# Designing a minibinder against a BetR N-terminal domain-containing protein

The target is the transcription regulator BetR N-terminal domain-containing protein from Microbacterium.

Target sequence: MQTEAYGFHMNTTIEVATRIKAAIETAERTPTWVGRKAAIALTTLNRKLDGGADFTVGEVHRIAVALRVPTASLLPDDFFEQAVA

Starting binder sequence: SERIRRIAKEALRETFQELRRRGPVDDEELQRIAREVWTRVFKENGITDEEEIREIIRSFAFHIDAVRFLYLEERAAQ

All structures and outcomes described here came from computational prediction, not from measurement.

## R5E

The first candidate, R5E, ranked level with the starting design, which remained the incumbent (the best design so far). Arg5, in the binder's first helix, had formed a salt bridge with target Asp78 and rested against target Phe8 and Phe79. Glutamate lost the bridge but kept both aromatic neighbours, suggesting that this charge pair was dispensable.

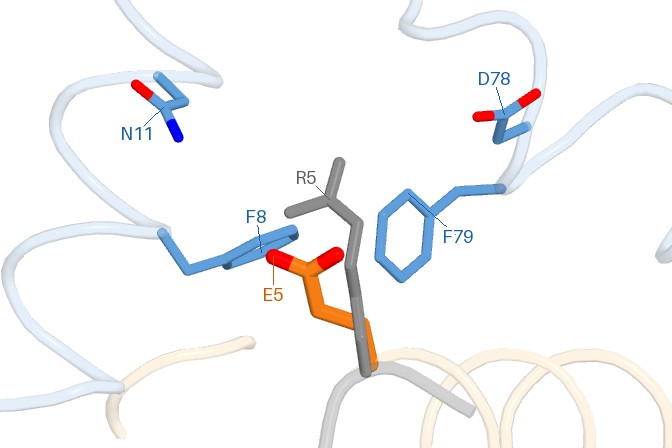
R5E with target Phe8, Asn11, Asp78 and Phe79, showing the old side chain in gray, the new in orange and target residues in blue. Each close-up shows one of several predicted models, with close polar atoms joined by dashes; only those that persist from model to model count as bonds in the text.

## S59G

S59G left predicted binding essentially unchanged and was not kept. Ser59, in the binder's third helix, had touched target Ala5, which glycine hardly reached. That small contact apparently contributed little.

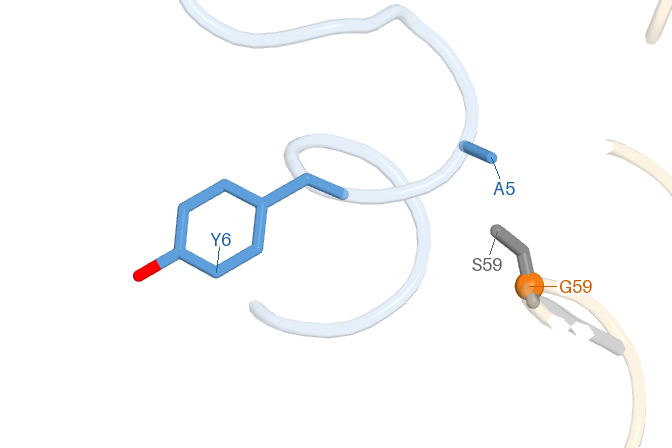
S59G beside target Ala5 and Tyr6.

## F62L

F62L made a poorer predicted binder and was set aside. From the third helix, Phe62 had sat among target Thr12, Val16, Val57, Val60 and Leu75, a largely hydrophobic pocket. The candidate could not be placed reliably, so its contacts are unknown, but leucine may be too small or the wrong shape to substitute for the ring.

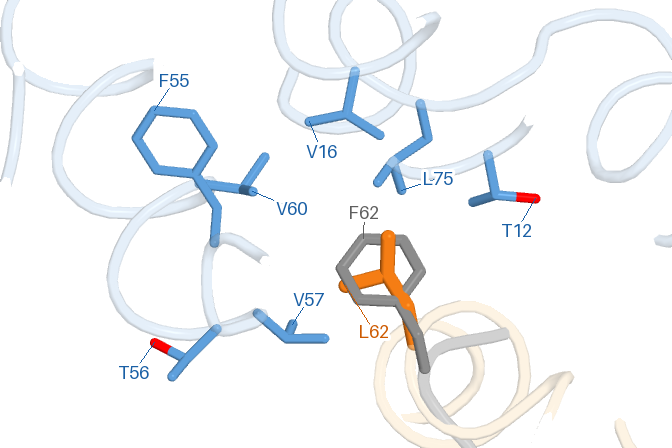
F62L among target Thr12, Val16, Val57, Val60 and Leu75.

## F62A

With F62A, the candidate came out far behind in the prediction and was dropped. Its binding arrangement was also uncertain. Alanine removes the entire ring, and the steeper fall than with leucine suggested that filling this pocket matters.

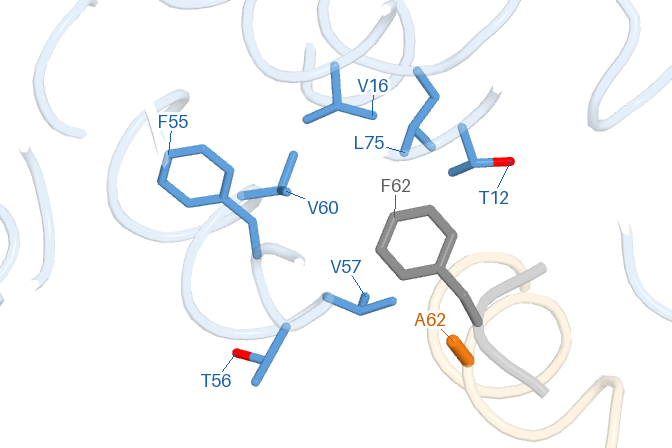
F62A with target Thr12, Val16, Val57, Val60 and Leu75.

## H63L

H63L ranked about the same as the incumbent, which stayed. Binder His63 had hydrogen-bonded to target Thr12 and lain against Phe79 and Phe80. Leucine gave up Thr12, kept both rings and reached target Phe8 and Pro76. The added nonpolar contact may have offset the lost bond.

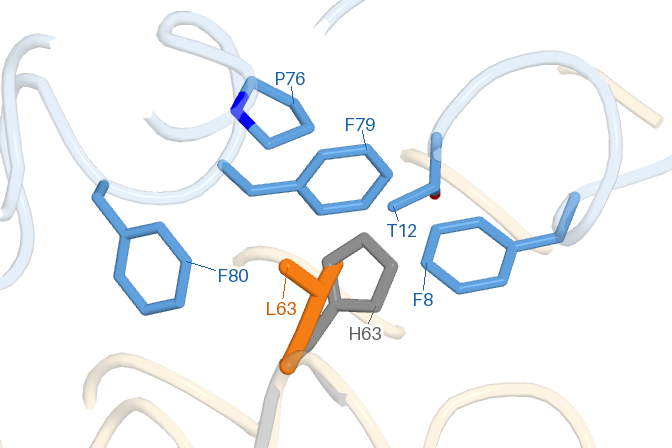
H63L near target Phe8, Thr12, Pro76, Phe79 and Phe80.

## K9I

Predicted binding held steady with K9I, and the replacement was not adopted. Lys9, in the first helix, had paired with target Asp78 and touched Phe79. Isoleucine kept Phe79 and met target Gln82, while binder Arg13 reached target Ala83. This salt bridge, too, seemed replaceable.

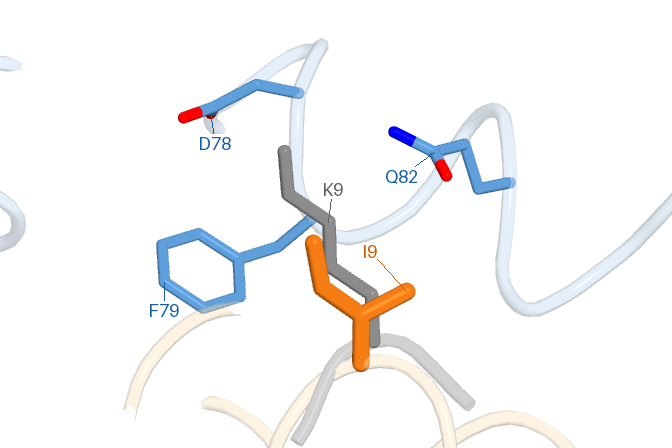
K9I beside target Asp78, Phe79 and Gln82.

## R5V, I56M and F62L

The candidate combining R5V, I56M and F62L ranked lower and was discarded. No dependable model of the complex emerged. Binder Arg5 had bridged to target Asp78, while Ile56, in the third helix, had no consistent target partner. F62L had already been unfavorable alone and could account for the decline, leaving the other two effects unresolved.

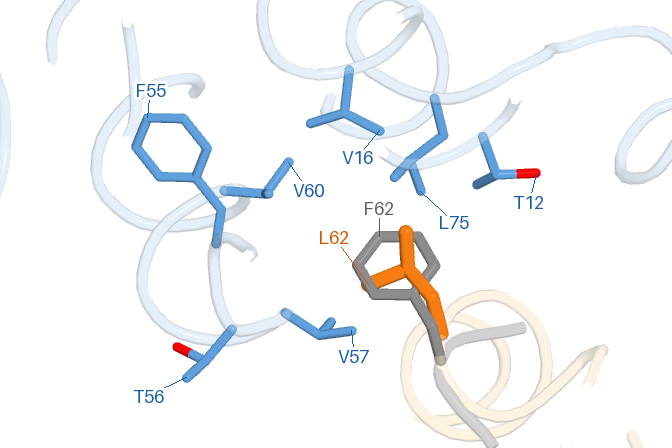
F62L from this combination, with target Thr12, Val16, Val57, Val60 and Leu75.

## F69V

F69V was predicted to bind better and became the incumbent. Phe69, in the third helix, had covered target Val57, Gly58 and His61, and valine kept Val57 and His61. Elsewhere, binder Leu70 gained contact with target Thr71, and binder Arg13 with target Ala83. The smaller side chain may have let the binder settle more closely against the target.

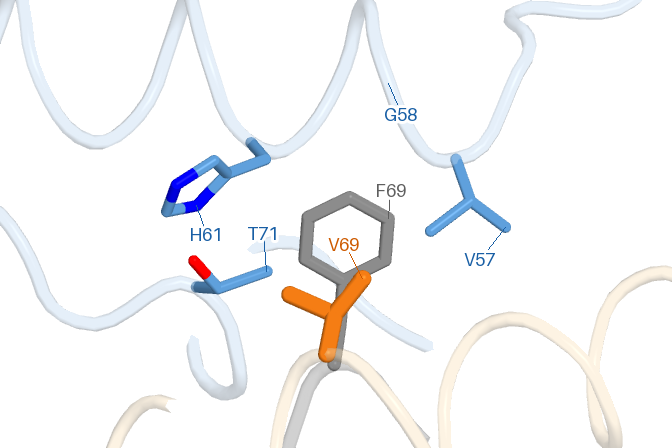
F69V near target Val57, Gly58, His61 and Thr71.

## R13K, F16K and H63F

Together, R13K, F16K and H63F came out behind the new incumbent in the prediction and were rejected. In the first helix, Lys13 only grazed target Ala83, which arginine had contacted, and Lys16 took the place of a hydrophobic ring against target Val84. Binder Phe63 added target Phe8 and Pro76 to histidine's contacts. Meanwhile, binder Arg5 left target Phe79, and binder Lys9 lost its bridge to target Asp78. The decline could not be assigned to any one replacement.

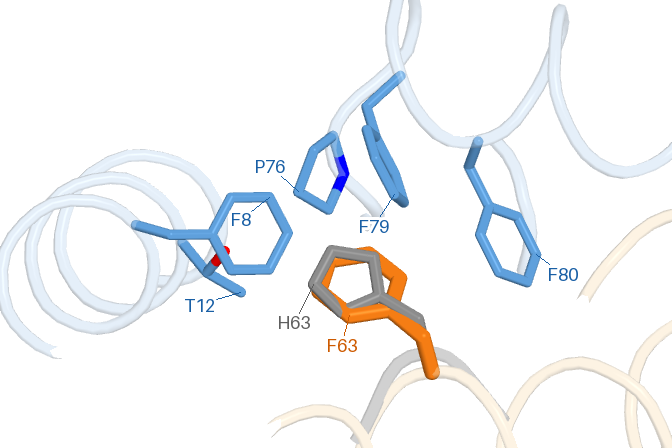
H63F with target Phe8, Thr12, Pro76, Phe79 and Phe80.

## R5F, K9L and F62M

A much poorer predicted binder resulted from R5F, K9L and F62M, and none was kept. The model could not settle how it docked. The replacements removed two positive charges near target Asp78 and Phe79, and exchanged the pocket-filling ring for a flexible chain. Losing binder Phe62 is a plausible cause, although methionine was not tried alone.

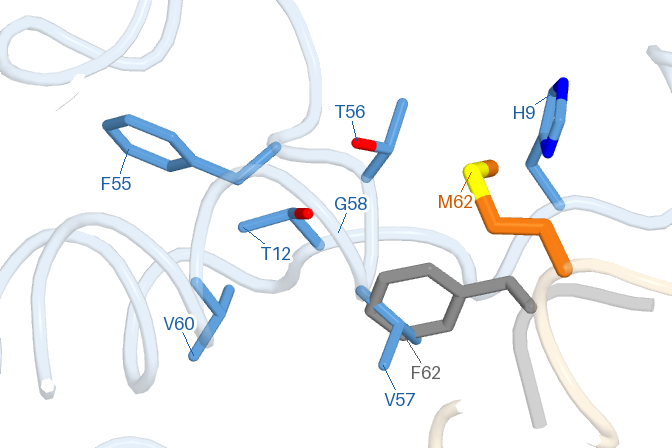
F62M near target His9, Thr12, Phe55, Val57 and Val60.

## S59T, F60P and L70I

The candidate with S59T, F60P and L70I ranked far lower and was abandoned. Its position on the target was unresolved. Binder Ser59 had touched target Ala5, binder Phe60 had met target Phe8 and Phe79, and binder Leu70 had spanned target Thr71, Ala72, Leu75, Phe80 and Val84. Proline removes a ring and tends to disrupt helices, making it a suspect, but the effects were not separated.

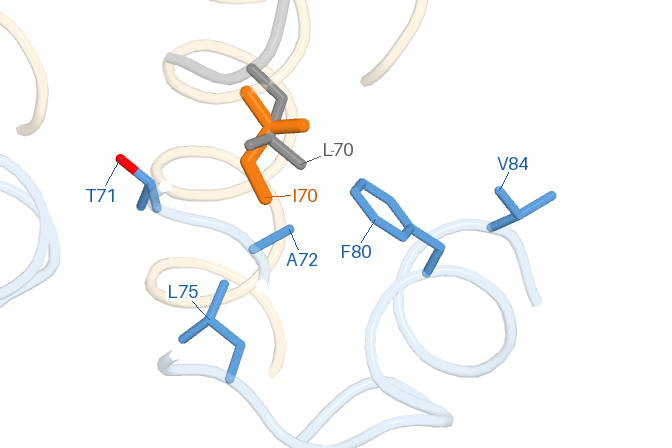
L70I among target Thr71, Ala72, Leu75, Phe80 and Val84.

## R5E with Val69 in place

On this incumbent, R5E again made no real difference to the ranking and was left out. Binder Arg5 had touched target Phe79, whereas glutamate touched target Phe8. Binder Glu73 gained a hydrogen bond to the backbone of target Thr71, and binder Ser59 lost target Ala5. Position 5 appeared to tolerate either charge.

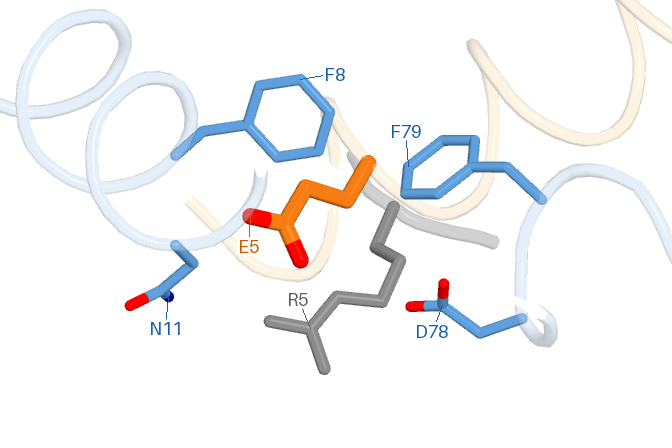
R5E beside target Phe8, Asn11, Asp78 and Phe79.

## I4V, I33V and D65K

The combination of I4V, I33V and D65K came out ahead in the prediction, and all three were carried forward. Binder Val4 lost isoleucine's contact with target Phe8, and position 33, in the second helix, had no regular target contact before or after. Binder Lys65 lay against target Val57 as aspartate had, while binder Ala66 lost touch with that residue. These contacts did not explain the gain. Lysine's longer hydrocarbon stem might suit valine better, but its effect was never isolated.

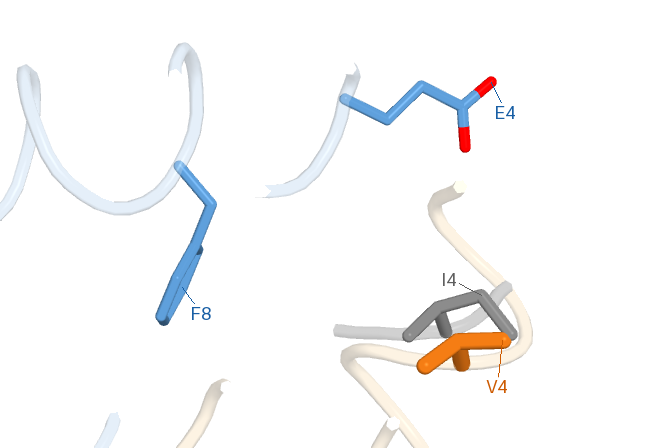
I4V near target Glu4 and Phe8.

## F60W

F60W was predicted to bind far more weakly, so the incumbent stood. Tryptophan met target Phe8 and Phe79 just as phenylalanine had. However, binder Lys9 lost its packing against target Asp78, and binder Glu73 lost its hydrogen bond and packing with target His61. The larger ring may have nudged the binder out of alignment, disturbing distant contacts.

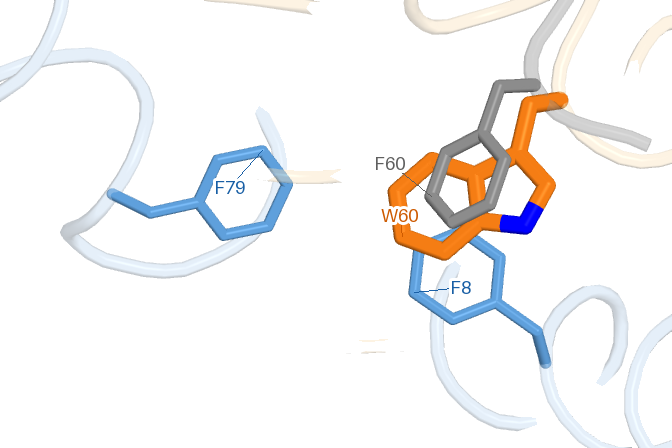
F60W with target Phe8 and Phe79.

## S59G with Val4, Val33, Lys65 and Val69 in place

S59G came out even with the incumbent in the prediction and was not retained. As before, glycine gave up nearly all of serine's contact with target Ala5, supporting a minor role for that contact.

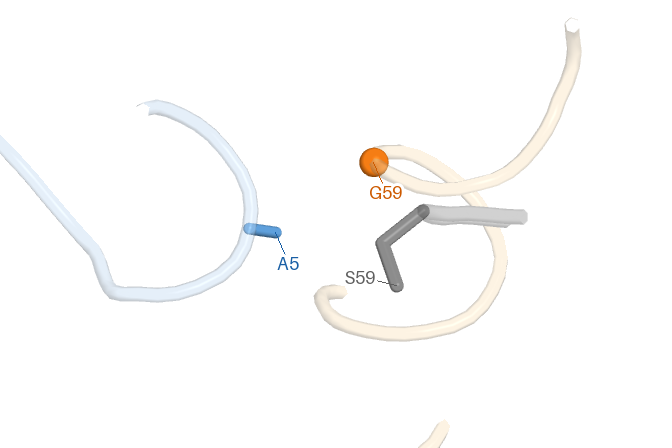
S59G beside target Ala5.

## E73V

E73V ranked lower and was not taken forward. Glu73, near the end of the third helix, had hydrogen-bonded to target His61 and Thr71. Valine's side chain can form neither bond and scarcely reached His61. Binder Ala66 regained target Val57, but this apparently did not compensate for the lost polar pairing.

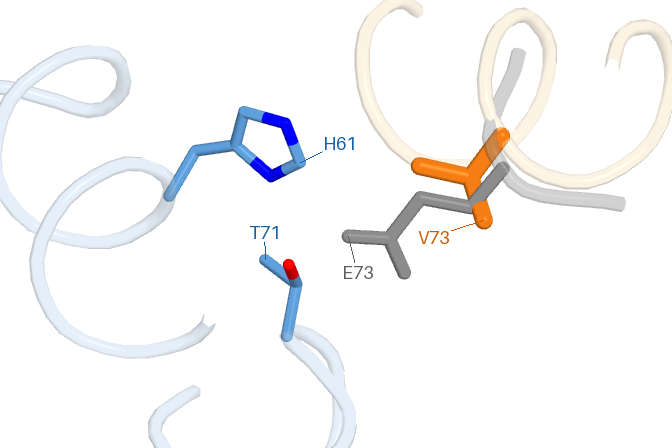
E73V near target His61 and Thr71.

## F62D

The F62D candidate was predicted to bind much worse and was rejected. Of phenylalanine's pocket partners, aspartate kept only target Val57, and the binder shifted. Binder Phe60 and His63 met target Met10, and binder Ala66 met target Phe79. Binder Lys9 and Phe60 left Phe79, and binder Arg5 lost its bridge to target Asp78. A short, charged side chain probably could neither fill the hydrophobic pocket nor be buried there favorably.

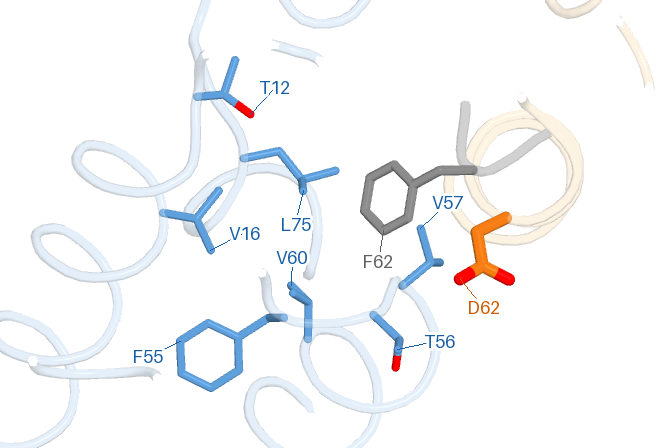
F62D with target Thr12, Val16, Val57, Val60 and Leu75.

## The final design

The best design carried I4V, I33V, D65K and F69V. It ranked far higher than the start, and its interface was modelled with confidence.

Final binder sequence: SERVRRIAKEALRETFQELRRRGPVDDEELQRVAREVWTRVFKENGITDEEEIREIIRSFAFHIKAVRVLYLEERAAQ

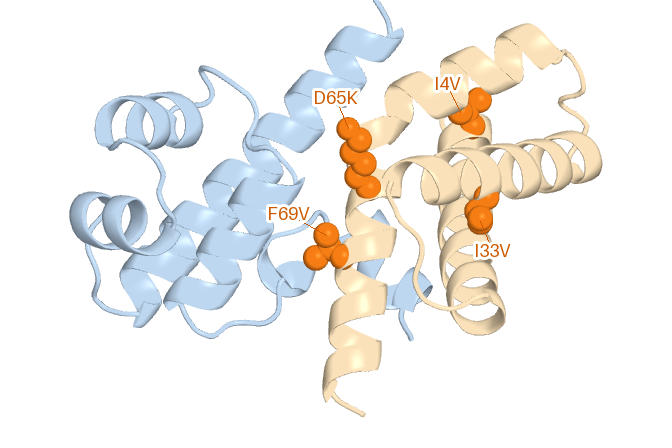
The final complex, with the target in pale blue, the binder in pale orange and side chains that differ from the start as orange spheres.

## What the predictions favor against this target

The predictions favor a hydrophobic interface centred on the binder's third helix. Phe62 should stay in the pocket formed by target Thr12, Val16, Val57, Val60 and Leu75, since leucine, alanine and aspartate each ranked lower there. At binder position 60, facing target Phe8 and Phe79, phenylalanine is strongly preferred to tryptophan, and proline is best avoided on general chemical grounds. Binder position 63 accepts histidine or leucine against target Phe79 and Phe80.

Farther along, the predictions favor compact valine over phenylalanine at binder position 69, and hydrogen-bonding glutamate over valine at 73, opposite target His61 and Thr71. Binder Leu70 makes broad contact around target Leu75 and Phe80, though it was never varied alone. Lys65 is supported only in combination with Val4 and Val33.

The edges look more permissive. Binder position 59 tolerated glycine, and Arg5 and Lys9 could each give up their salt bridge to target Asp78 at little predicted cost. Extra bulk deserves caution, because at both binder positions 60 and 69 the larger side chain made the poorer predicted binder.